Student: What is the target, and which two chains start against it?

Tutor: It is the transcription and mRNA export factor ENY2 from the fern *Ceratopteris richardii*, a small helical protein; the sequence may be one domain of it. The binder is an antibody Fv, a VH paired with a VL.

Student: Here are the sequences, then.
Target: MRASVNRPPTPDGDEEKAAEPTLQEIINIKLIESGEKEKLKELLRERLIECGWKDEMKGYCRALTRKRGRADVTLDELIRTITPKGRSSVPDSVKAELLQRIRSFLLSAAL
Starting VH and VL: VH: EVQLVQSGAEVKKPGASVKVSCKASGYTFTDYVMHWVRQAPGQGLEWMGRIVPRSGITNYAQKFQGRVTMTRDTSISTAYMELSRLRSDDTAVYYCARDYGDYWGQGTLVTVSS VL: QSVLTQPPSVSEAPRQRVTISCSGSSSNIGDFSVHWYQQLPGKAPKLLIYYTDYRSAGVSDRFSGSKSGTSASLAISGLQSEDEADYYCAAYDYSSSERVFGGGTKLTVL

Predicted starting complex, target first:
């Protein structure tokens, strides 16, 4: 169903936003099409294991399970509780490394 | 400039303990994992374990479990490795290494002899 | 015995190319990147290659890394006398949750 595509354009920015991909979307497509996104995902996985992030999350999961009791915690509840902690616990050095590699990829793609 | 400077050489008798220090400078100490790796004379590299400086969480190689303790003092950007109940085959150079080994300390020779 | 297997030594003439192999398993090289270190006599190891094929800062493009399946390779082209050293591979092994090293390879430039 393409009903949203058929809406008349407004004079300002709605049609431009609806018709043109954002910079973020363009970068994501380039990463996907080149295979670089999968390479970056594997790098991130390895970095998180190596920097101790996985061990820290295991400790956090065990602490939550003890406080609430195993019978009172479902897998879905554990995932929802852990996810914000997981994101905030990624070391800045890991984030900086990923950004540097994305930057290097984009510079090489412009060549 | 990133530097890892280790404590000096030590001579120990069997049964004693040794504690090697590794002082980090030139980077944010709590952002990077610290590994400990040893090398017996004429032998290869042997991983001992690692510590996450921000949390103090450790992971030790099974071979050293129960004999090794890794700690840190974040106020002076220093990691420590303590090995207890020393044996003659613990004679080695002990290295600290950051993360996947992009920087290494100069090494600390520990000699265990009766 | 080391978990990763390297030849104990390799040799080759100056200006030629040599390859150092590193054999592992599905629990390490099969799923994880390989790092390579150069160790000159009496010195600490120095990172050459990390995450399989990225060169460390200041490392000549004569050094390159790759992997296929459960094996990895370090290639050194344009061999020079200063390349004589011991070379180690390393990877994470998820079955033991440890970082594992190869036994090391002594490179001689004849």
């Amino acid at each position: 169903m393409r009903a949203s595509v058929n809406r008349p354009p407004t004079p300002d920015g709605d049609e431009e936003k609806a018709a043109e991909p954002t910079l973020q979307e363009i970068i994501n497509i380039k990463l996907i099409e080149s295979g670089e996104k999968e390479k970056l995902k594997e790098l991130l996985r390895e970095r998180l294991i190596e920097c101790g992030w996985k061990d820290e999350m295991k400790g956090y999961c065990r602490a939550l399970t003890r406080k609430r009791g195993r019978a009172d915690v479902t897998l879905d509840e554990l995932i929802r509780t852990i996810t914000p902690k997981g994101r905030s616990s990624v070391p800045d050095s890991v984030k900086a490394e990923l950004l540097q590699r994305i930057r290097s990829f984009l510079l090489s793609a412009a060549l | 400039e990133v530097q890892l400077v280790q404590s000096g050489a030590e001579v120990k008798k069997p049964g004693a303990s040794v504690k090697v220090s590794c002082k980090a400078s030139g980077y944010t100490f709590t952002d990077y994992v610290m590994h400990w790796v040893r090398q017996a004379p004429g032998q290869g590299l042997e991983w001992m374990g690692r510590i996450v400086p921000r949390s103090g969480i450790t992971n030790y190689a099974q071979k050293f479990q129960g004999r090794v303790t890794m700690t840190r003092d974040t106020s002076i950007s220093t990691a420590y490795m303590e090995l207890s109940r020393l044996r003659s085959d613990d004679t080695a150079v002990y290295y600290c290494a950051r993360d996947y080994g992009d920087y290494w300390g100069q090494g600390t020779l520990v000699t265990v002899s009766s | 015995q080391s978990v990763l297997t390297q030849p104990p030594s390799v040799s080759e003439a100056p200006r030629q190319r040599v390859t150092i192999s590193c054999s592992g398993s599905s629990s390490n090289i099969g799923d994880f990147s390989v790092h390579w270190y150069q160790q000159l006599p009496g010195k600490a190891p120095k990172l050459l290659i990390y995450y399989t094929d990225y060169r460390s800062a200041g490392v000549s493009d004569r050094f390159s890394g790759s992997k296929s399946g459960t094996s990895a390779s370090l290639a050194i082209s344009g061999l020079q006398s200063e390349d004589e050293a011991d070379y180690y591979c390393a990877a994470y092994d998820y079955s033991s949750s440890e970082r594992v090293f190869g036994g090391g390879t002594k490179l001689t430039v004849l």

Tutor: Numbering runs sequentially along each chain. The mutated residues are always the binder's, on VH or VL; the partners they touch are the target's. The site is mostly helical, with acids such as Glu42, Glu46, Glu50 and Glu97 interspersed with basic Lys39, Arg47 and Arg101. At the start, VH covers Arg47 to Glu56 and reaches Ser93, while VL covers Lys39 to Glu50 and reaches Arg101. Structures and binding outcomes alike are computed, not measured: a structure prediction model's scoring of the interface decides each call.

Student: Take VH D31W / VL Y50E. VH Asp31 sits in CDR-H1, near like-charged Asp92, with its backbone hydrogen-bonded to Ser93. VL Tyr50, a framework residue, only grazes Glu97 and Arg101. Is this candidate predicted to bind more tightly than the template?

Tutor: No, less tightly, by prediction, so the template stays. The modelled pose is too uncertain to show new contacts. They don't explain the drop, and the two mutations can't be separated.

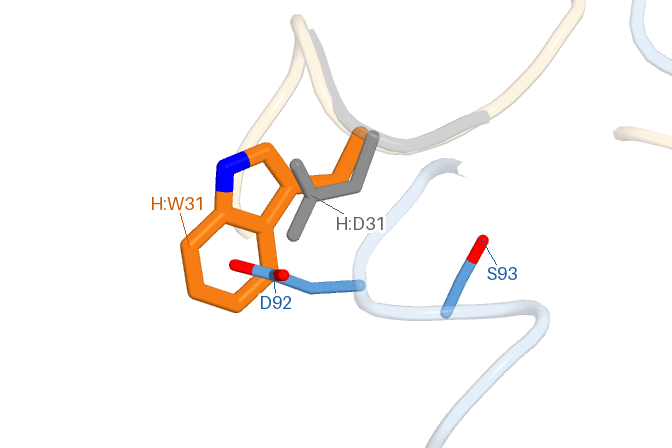
VH D31W near Asp92 and Ser93, with the old side chain gray, the new one orange and the target's residues blue. Here and below, any dashes link polar atoms that lie close in one sampled model; the discussion ignores those that don't recur across predictions.

Student: Hey, VH D99Y: good idea or bad idea for binding? Asp99, in CDR-H3, makes a salt bridge with Arg47.

Tutor: Bad idea; predicted binding drops, and the template is unchanged. No reliable new contacts emerge. Tyrosine is much bulkier than aspartate, so crowding is a possible reason.

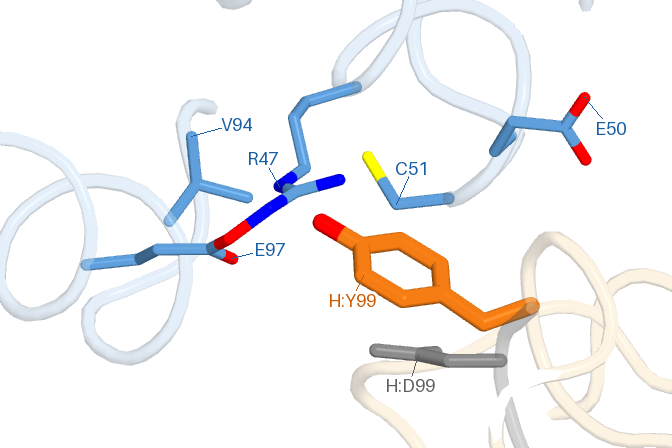
VH D99Y, with Arg47, Glu50, Cys51, Val94 and Glu97 drawn.

Student: Would VH V33S / D99A make the binder better? Val33, in CDR-H1, packs against Cys51, and Asp99 still has its salt bridge with Arg47.

Tutor: Probably, yes: it is predicted to be better and becomes the template. Ser33 now hydrogen-bonds to Glu50, both side chain and backbone, while Ala99 merely sits near Glu50. Elsewhere, VH Tyr32 packs on Arg47, and VL Tyr50 and Tyr54 hydrogen-bond to Arg101 and Glu36. A polar serine plausibly suits Glu50 better than valine does, but the pair shares the credit.

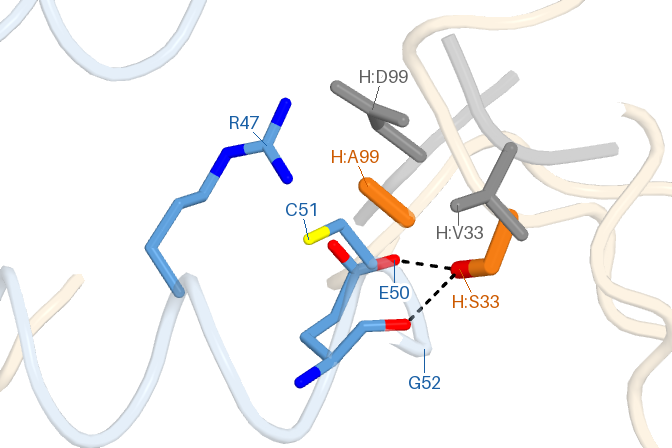
VH V33S / D99A, with Arg47, Glu50, Cys51 and Gly52 drawn.

Student: Evaluate the effect of VH S33K / V52F on affinity. Ser33 has those Glu50 hydrogen bonds, and Val52, in CDR-H2, packs on Gly52.

Tutor: Predicted affinity decreases by a large margin, so the template stays. The pose can't be read with confidence. Lysine's charge should suit Glu50, so charge doesn't explain the loss; both new side chains are larger, and crowding may be to blame.

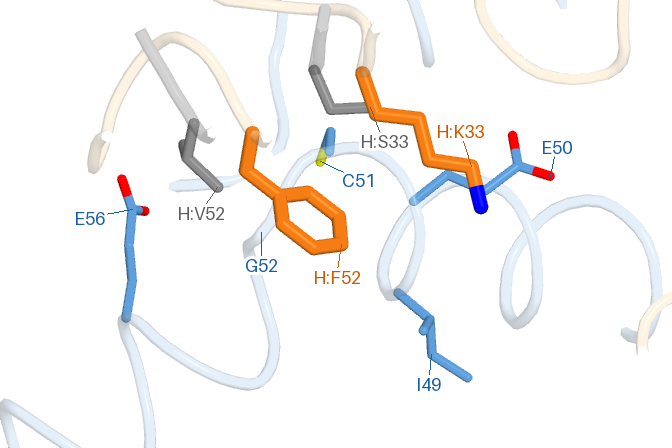
VH S33K / V52F, with Ile49, Glu50, Cys51, Gly52 and Glu56 drawn.

Student: Is the VH D31Y / R54K variant predicted to bind more tightly than the template? Asp31 packs on Ser93; Arg54, in CDR-H2, is only loosely near Glu56 and Pro91.

Tutor: No, less tightly, according to the prediction. The template holds. Tyr31 keeps packing on Ser93 and adds a backbone hydrogen bond to it, but Lys54 finds no lasting partner. VH Tyr32 also loses its packing on Arg47 and Ser93. Other contacts appear, including a VL Lys67 salt bridge with Glu42, so the contacts give no clear reason.

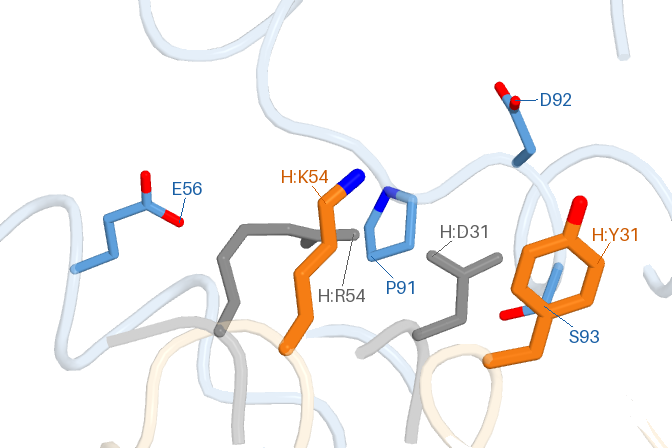
VH D31Y / R54K, with Glu56, Pro91, Asp92 and Ser93 drawn.

Student: VL F32K: good or bad idea? Phe32, in CDR-L1, packs on Arg45, Glu46 and Ile49.

Tutor: Good idea: predicted affinity rises by a large margin, and this is the new template. Lys32 itself only comes near Glu42, yet the whole pose shifts. VH Asp31's backbone now hydrogen-bonds to Arg47, and VH Arg54's side chain to the backbone of Cys51. A positive charge may simply suit this acidic stretch better than a greasy ring.

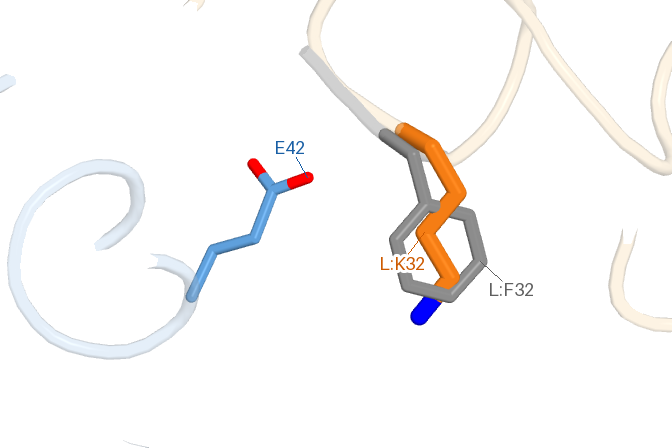
VL F32K in the shifted pose, with Glu42 drawn.

Student: Would VH A99S / Y100R improve the binder? Ala99 is barely in reach of Glu50, and Tyr100, also in CDR-H3, hydrogen-bonds to Glu97.

Tutor: Probably, yes; the prediction is better, and the template moves on to this candidate. Ser99 hydrogen-bonds to Glu50, and Arg100 forms a salt bridge with Glu97, despite sitting near like-charged Arg47. Both changes plausibly suit acidic partners, though nothing here separates them.

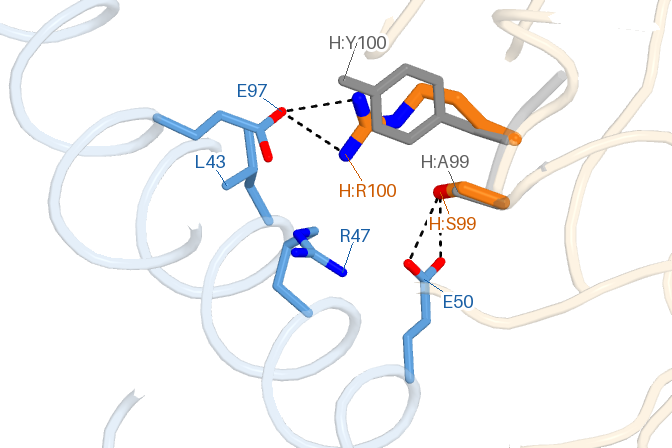
VH A99S / Y100R, with Leu43, Arg47, Glu50 and Glu97 drawn.

Student: Evaluate VH S99E. Ser99 currently hydrogen-bonds to Glu50.

Tutor: A large predicted decrease in affinity; the template stays. Glu99 gains a salt bridge with Arg47 but lies against Glu50, another acid. The pose shifts, and VH Asp31 loses its Arg47 and Pro91 contacts. Repulsion from Glu50 is a likely reason.

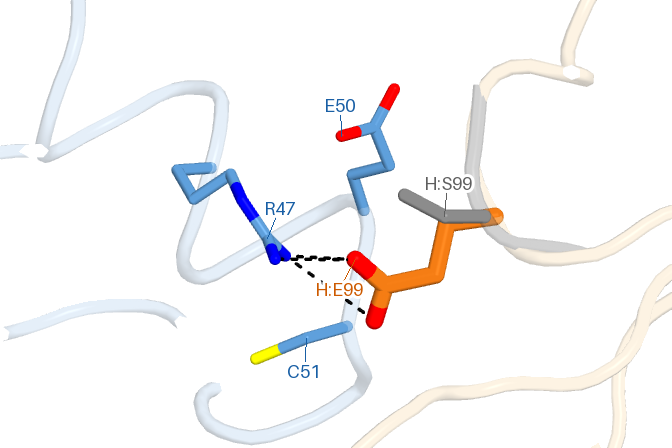
VH S99E in the shifted pose, with Arg47, Glu50 and Cys51 drawn.

Student: Is VH Y32I / VL Y51D predicted to bind more tightly? VH Tyr32, in CDR-H1, packs on Arg47. VL Tyr51, in CDR-L2, packs on Glu42, Leu43 and Glu46, and hydrogen-bonds to Glu46.

Tutor: No, far less tightly, the prediction says, and the template is kept. No trustworthy contacts replace the old ones. An aspartate facing Glu42 and Glu46 would probably be repelled, but the loss of VH Tyr32 may matter too.

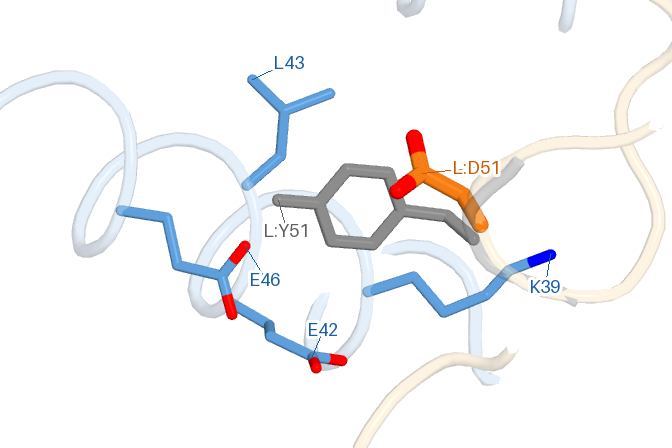
VL Y51D, with Lys39, Glu42, Leu43 and Glu46 drawn.

Student: VH R50I / VL Y54V: good idea or bad? VH Arg50, in CDR-H2, just brushes Ile49. VL Tyr54, in CDR-L2, hydrogen-bonds to Glu36 and packs on Glu36, Lys39 and Arg101.

Tutor: Bad idea; predicted binding drops, so the template remains. The binder adopts a different pose in which VH Ile50 packs on Asp55 and VL Val54 has no steady contact. Valine is smaller and can't hydrogen-bond through its side chain, a plausible part of the loss.

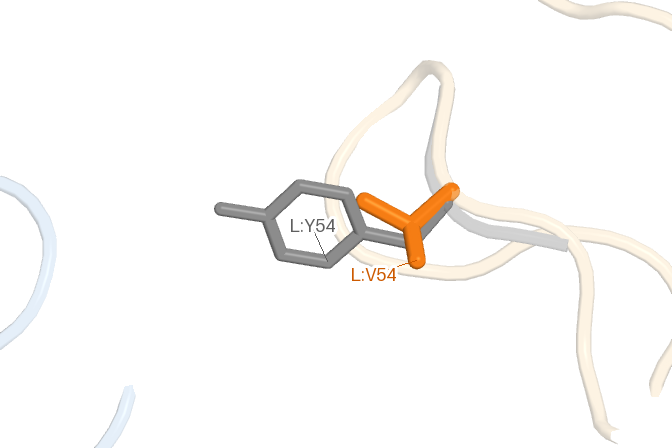
VL Y54V in its different pose, with no target residue close enough to be drawn.

Student: Would VH Y32S / V52T make it better? Tyr32 packs on Arg47; Val52 has only faint contacts from Ile49 to Asp55.

Tutor: Probably not; it looks far worse in the prediction, and the template stands. The new pose is too uncertain to interpret. Losing the aromatic ring beside Arg47 may contribute, but V52T isn't tested alone.

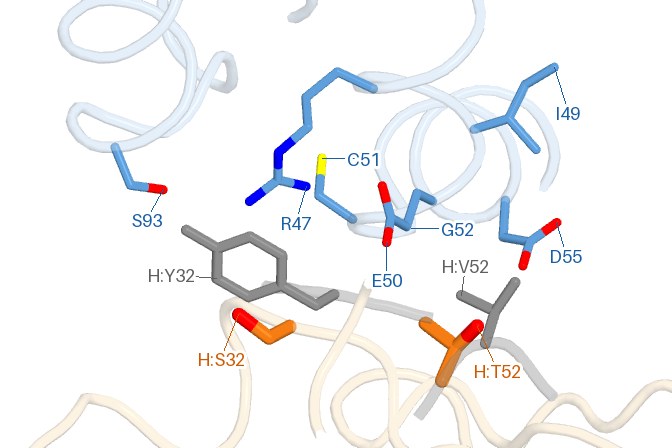
VH Y32S / V52T, with Arg47, Ile49, Glu50, Cys51, Gly52, Asp55 and Ser93 drawn.

Student: Evaluate VH S99D, which again replaces the serine that hydrogen-bonds to Glu50.

Tutor: Predicted affinity decreases, again by a large margin. The template is unchanged. Asp99 makes a salt bridge with Arg47, but the pose shifts: VH Asp31 ends up near like-charged Asp92 and loses its Arg47 and Pro91 contacts. A negative charge so near Glu50 is probably unwelcome, even with Arg47 to pair with.

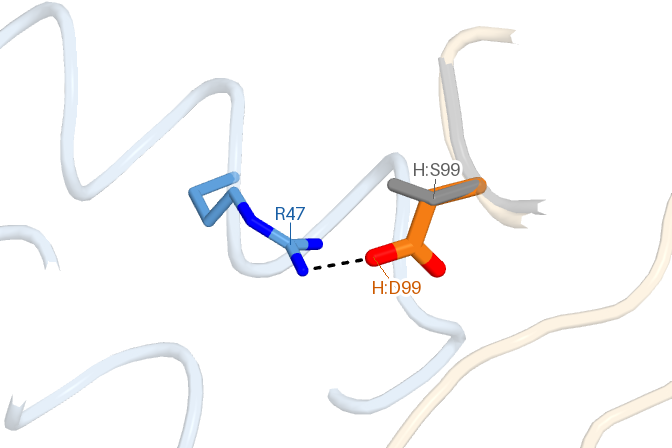
VH S99D in the shifted pose, with Arg47 drawn.

Student: Is VH Y32S / R100Y predicted to bind more tightly than the template? Tyr32 packs on Arg47, and Arg100 has its salt bridge with Glu97.

Tutor: No, the model expects it to bind less tightly, and the template stays. Ser32 hydrogen-bonds to Arg47, and Tyr100 to Glu97. Neutral tyrosine can't replace the salt bridge, and serine lacks an aromatic ring; either loss could matter.

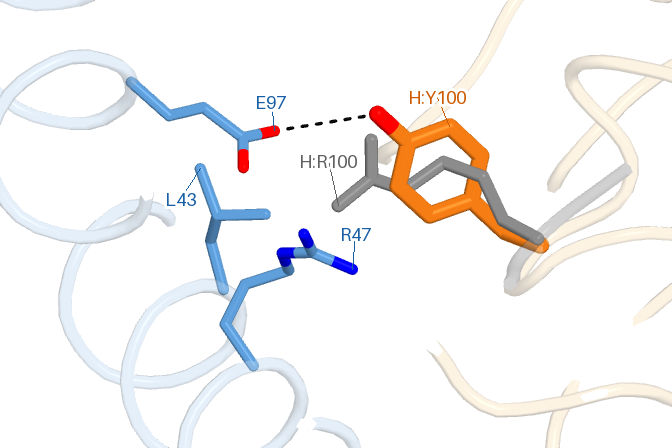
VH R100Y, with Leu43, Arg47 and Glu97 drawn.

Student: VH S33V / VL K32F: good or bad? Ser33 now packs on Glu50, and VL Lys32 is loosely near Glu42.

Tutor: Bad idea; binding is predicted to fall sharply, and the template holds. VH Val33 keeps to Glu50, with packing and a backbone-to-backbone hydrogen bond, while VL Phe32 packs on Arg45 and Ile49. VH Arg50 even gains a salt bridge with Asp55, but the pose shifts and VH Arg54 loses Cys51. Swapping a polar and a charged side chain for greasy ones probably suits this acidic surface poorly.

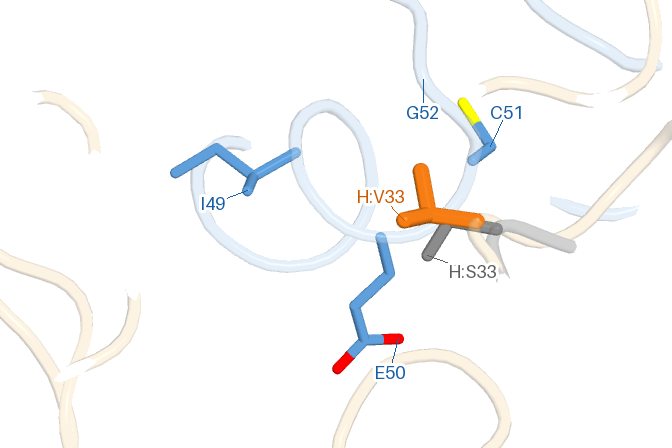
VH S33V in the shifted pose, with Ile49, Glu50, Cys51 and Gly52 drawn.

Student: Would VH S99Y help? Ser99 still hydrogen-bonds to Glu50.

Tutor: Probably not; it is predicted to be worse, and the template stays. Tyr99 packs on Glu46, Arg47 and Glu50, and VH His35 gains a hydrogen bond to Glu50. Those added contacts don't explain the drop; tyrosine's bulk might.

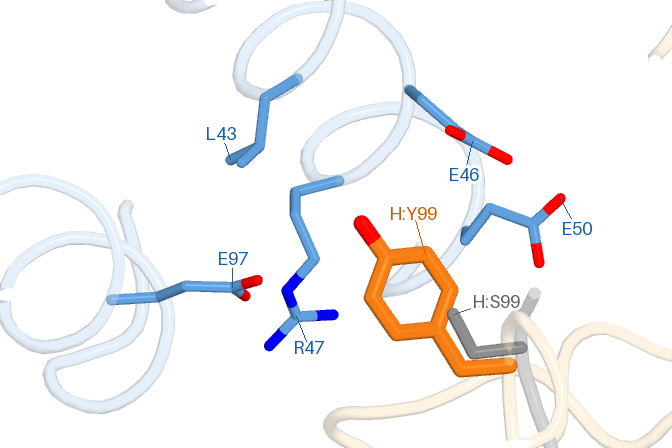
VH S99Y, with Leu43, Glu46, Arg47, Glu50 and Glu97 drawn.

Student: Which candidate is best overall?

Tutor: The one carrying VH V33S / D99S / Y100R and VL F32K, predicted to be far better than the start.
Best VH and VL: VH: EVQLVQSGAEVKKPGASVKVSCKASGYTFTDYSMHWVRQAPGQGLEWMGRIVPRSGITNYAQKFQGRVTMTRDTSISTAYMELSRLRSDDTAVYYCARSRGDYWGQGTLVTVSS VL: QSVLTQPPSVSEAPRQRVTISCSGSSSNIGDKSVHWYQQLPGKAPKLLIYYTDYRSAGVSDRFSGSKSGTSASLAISGLQSEDEADYYCAAYDYSSSERVFGGGTKLTVL

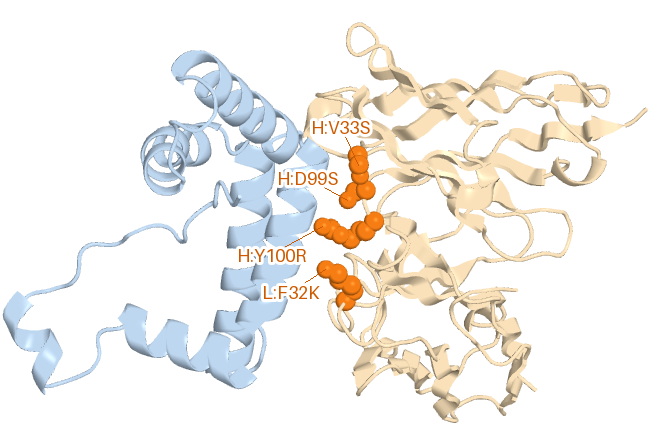
The whole final complex, target pale blue and binder pale orange, with the side chains that differ from the start as orange spheres.

Student: So what does this target want from a binder?

Tutor: The predictions favor matching its acids with polar or positive side chains. At VH 99, near Glu50, they favor small, uncharged serine: aspartate and glutamate fare far worse despite reaching Arg47, and tyrosine fares worse. At VH 33, serine suits Glu50, while switching it to lysine or valine appears only in losing pairs. At VH 100, arginine pairs with Glu97, though its share of the gain is unproven.

On VL, lysine at 32 is the clearest single gain, even without a strong contact of its own. Keep VL Tyr51 against Glu42, Leu43 and Glu46, and VL Tyr54 against Glu36, Lys39 and Arg101. Keep VH Tyr32 on Arg47 as well. Replacements at these three positions are all predicted to lose, but always alongside another mutation, so that advice is tentative.

Avoid adding acids next to Glu50 or the Glu42 and Glu46 pair, and be wary of bulk at VH 99. Don't just count contacts, either: several candidates gain a salt bridge or new packing and are still predicted to bind less well.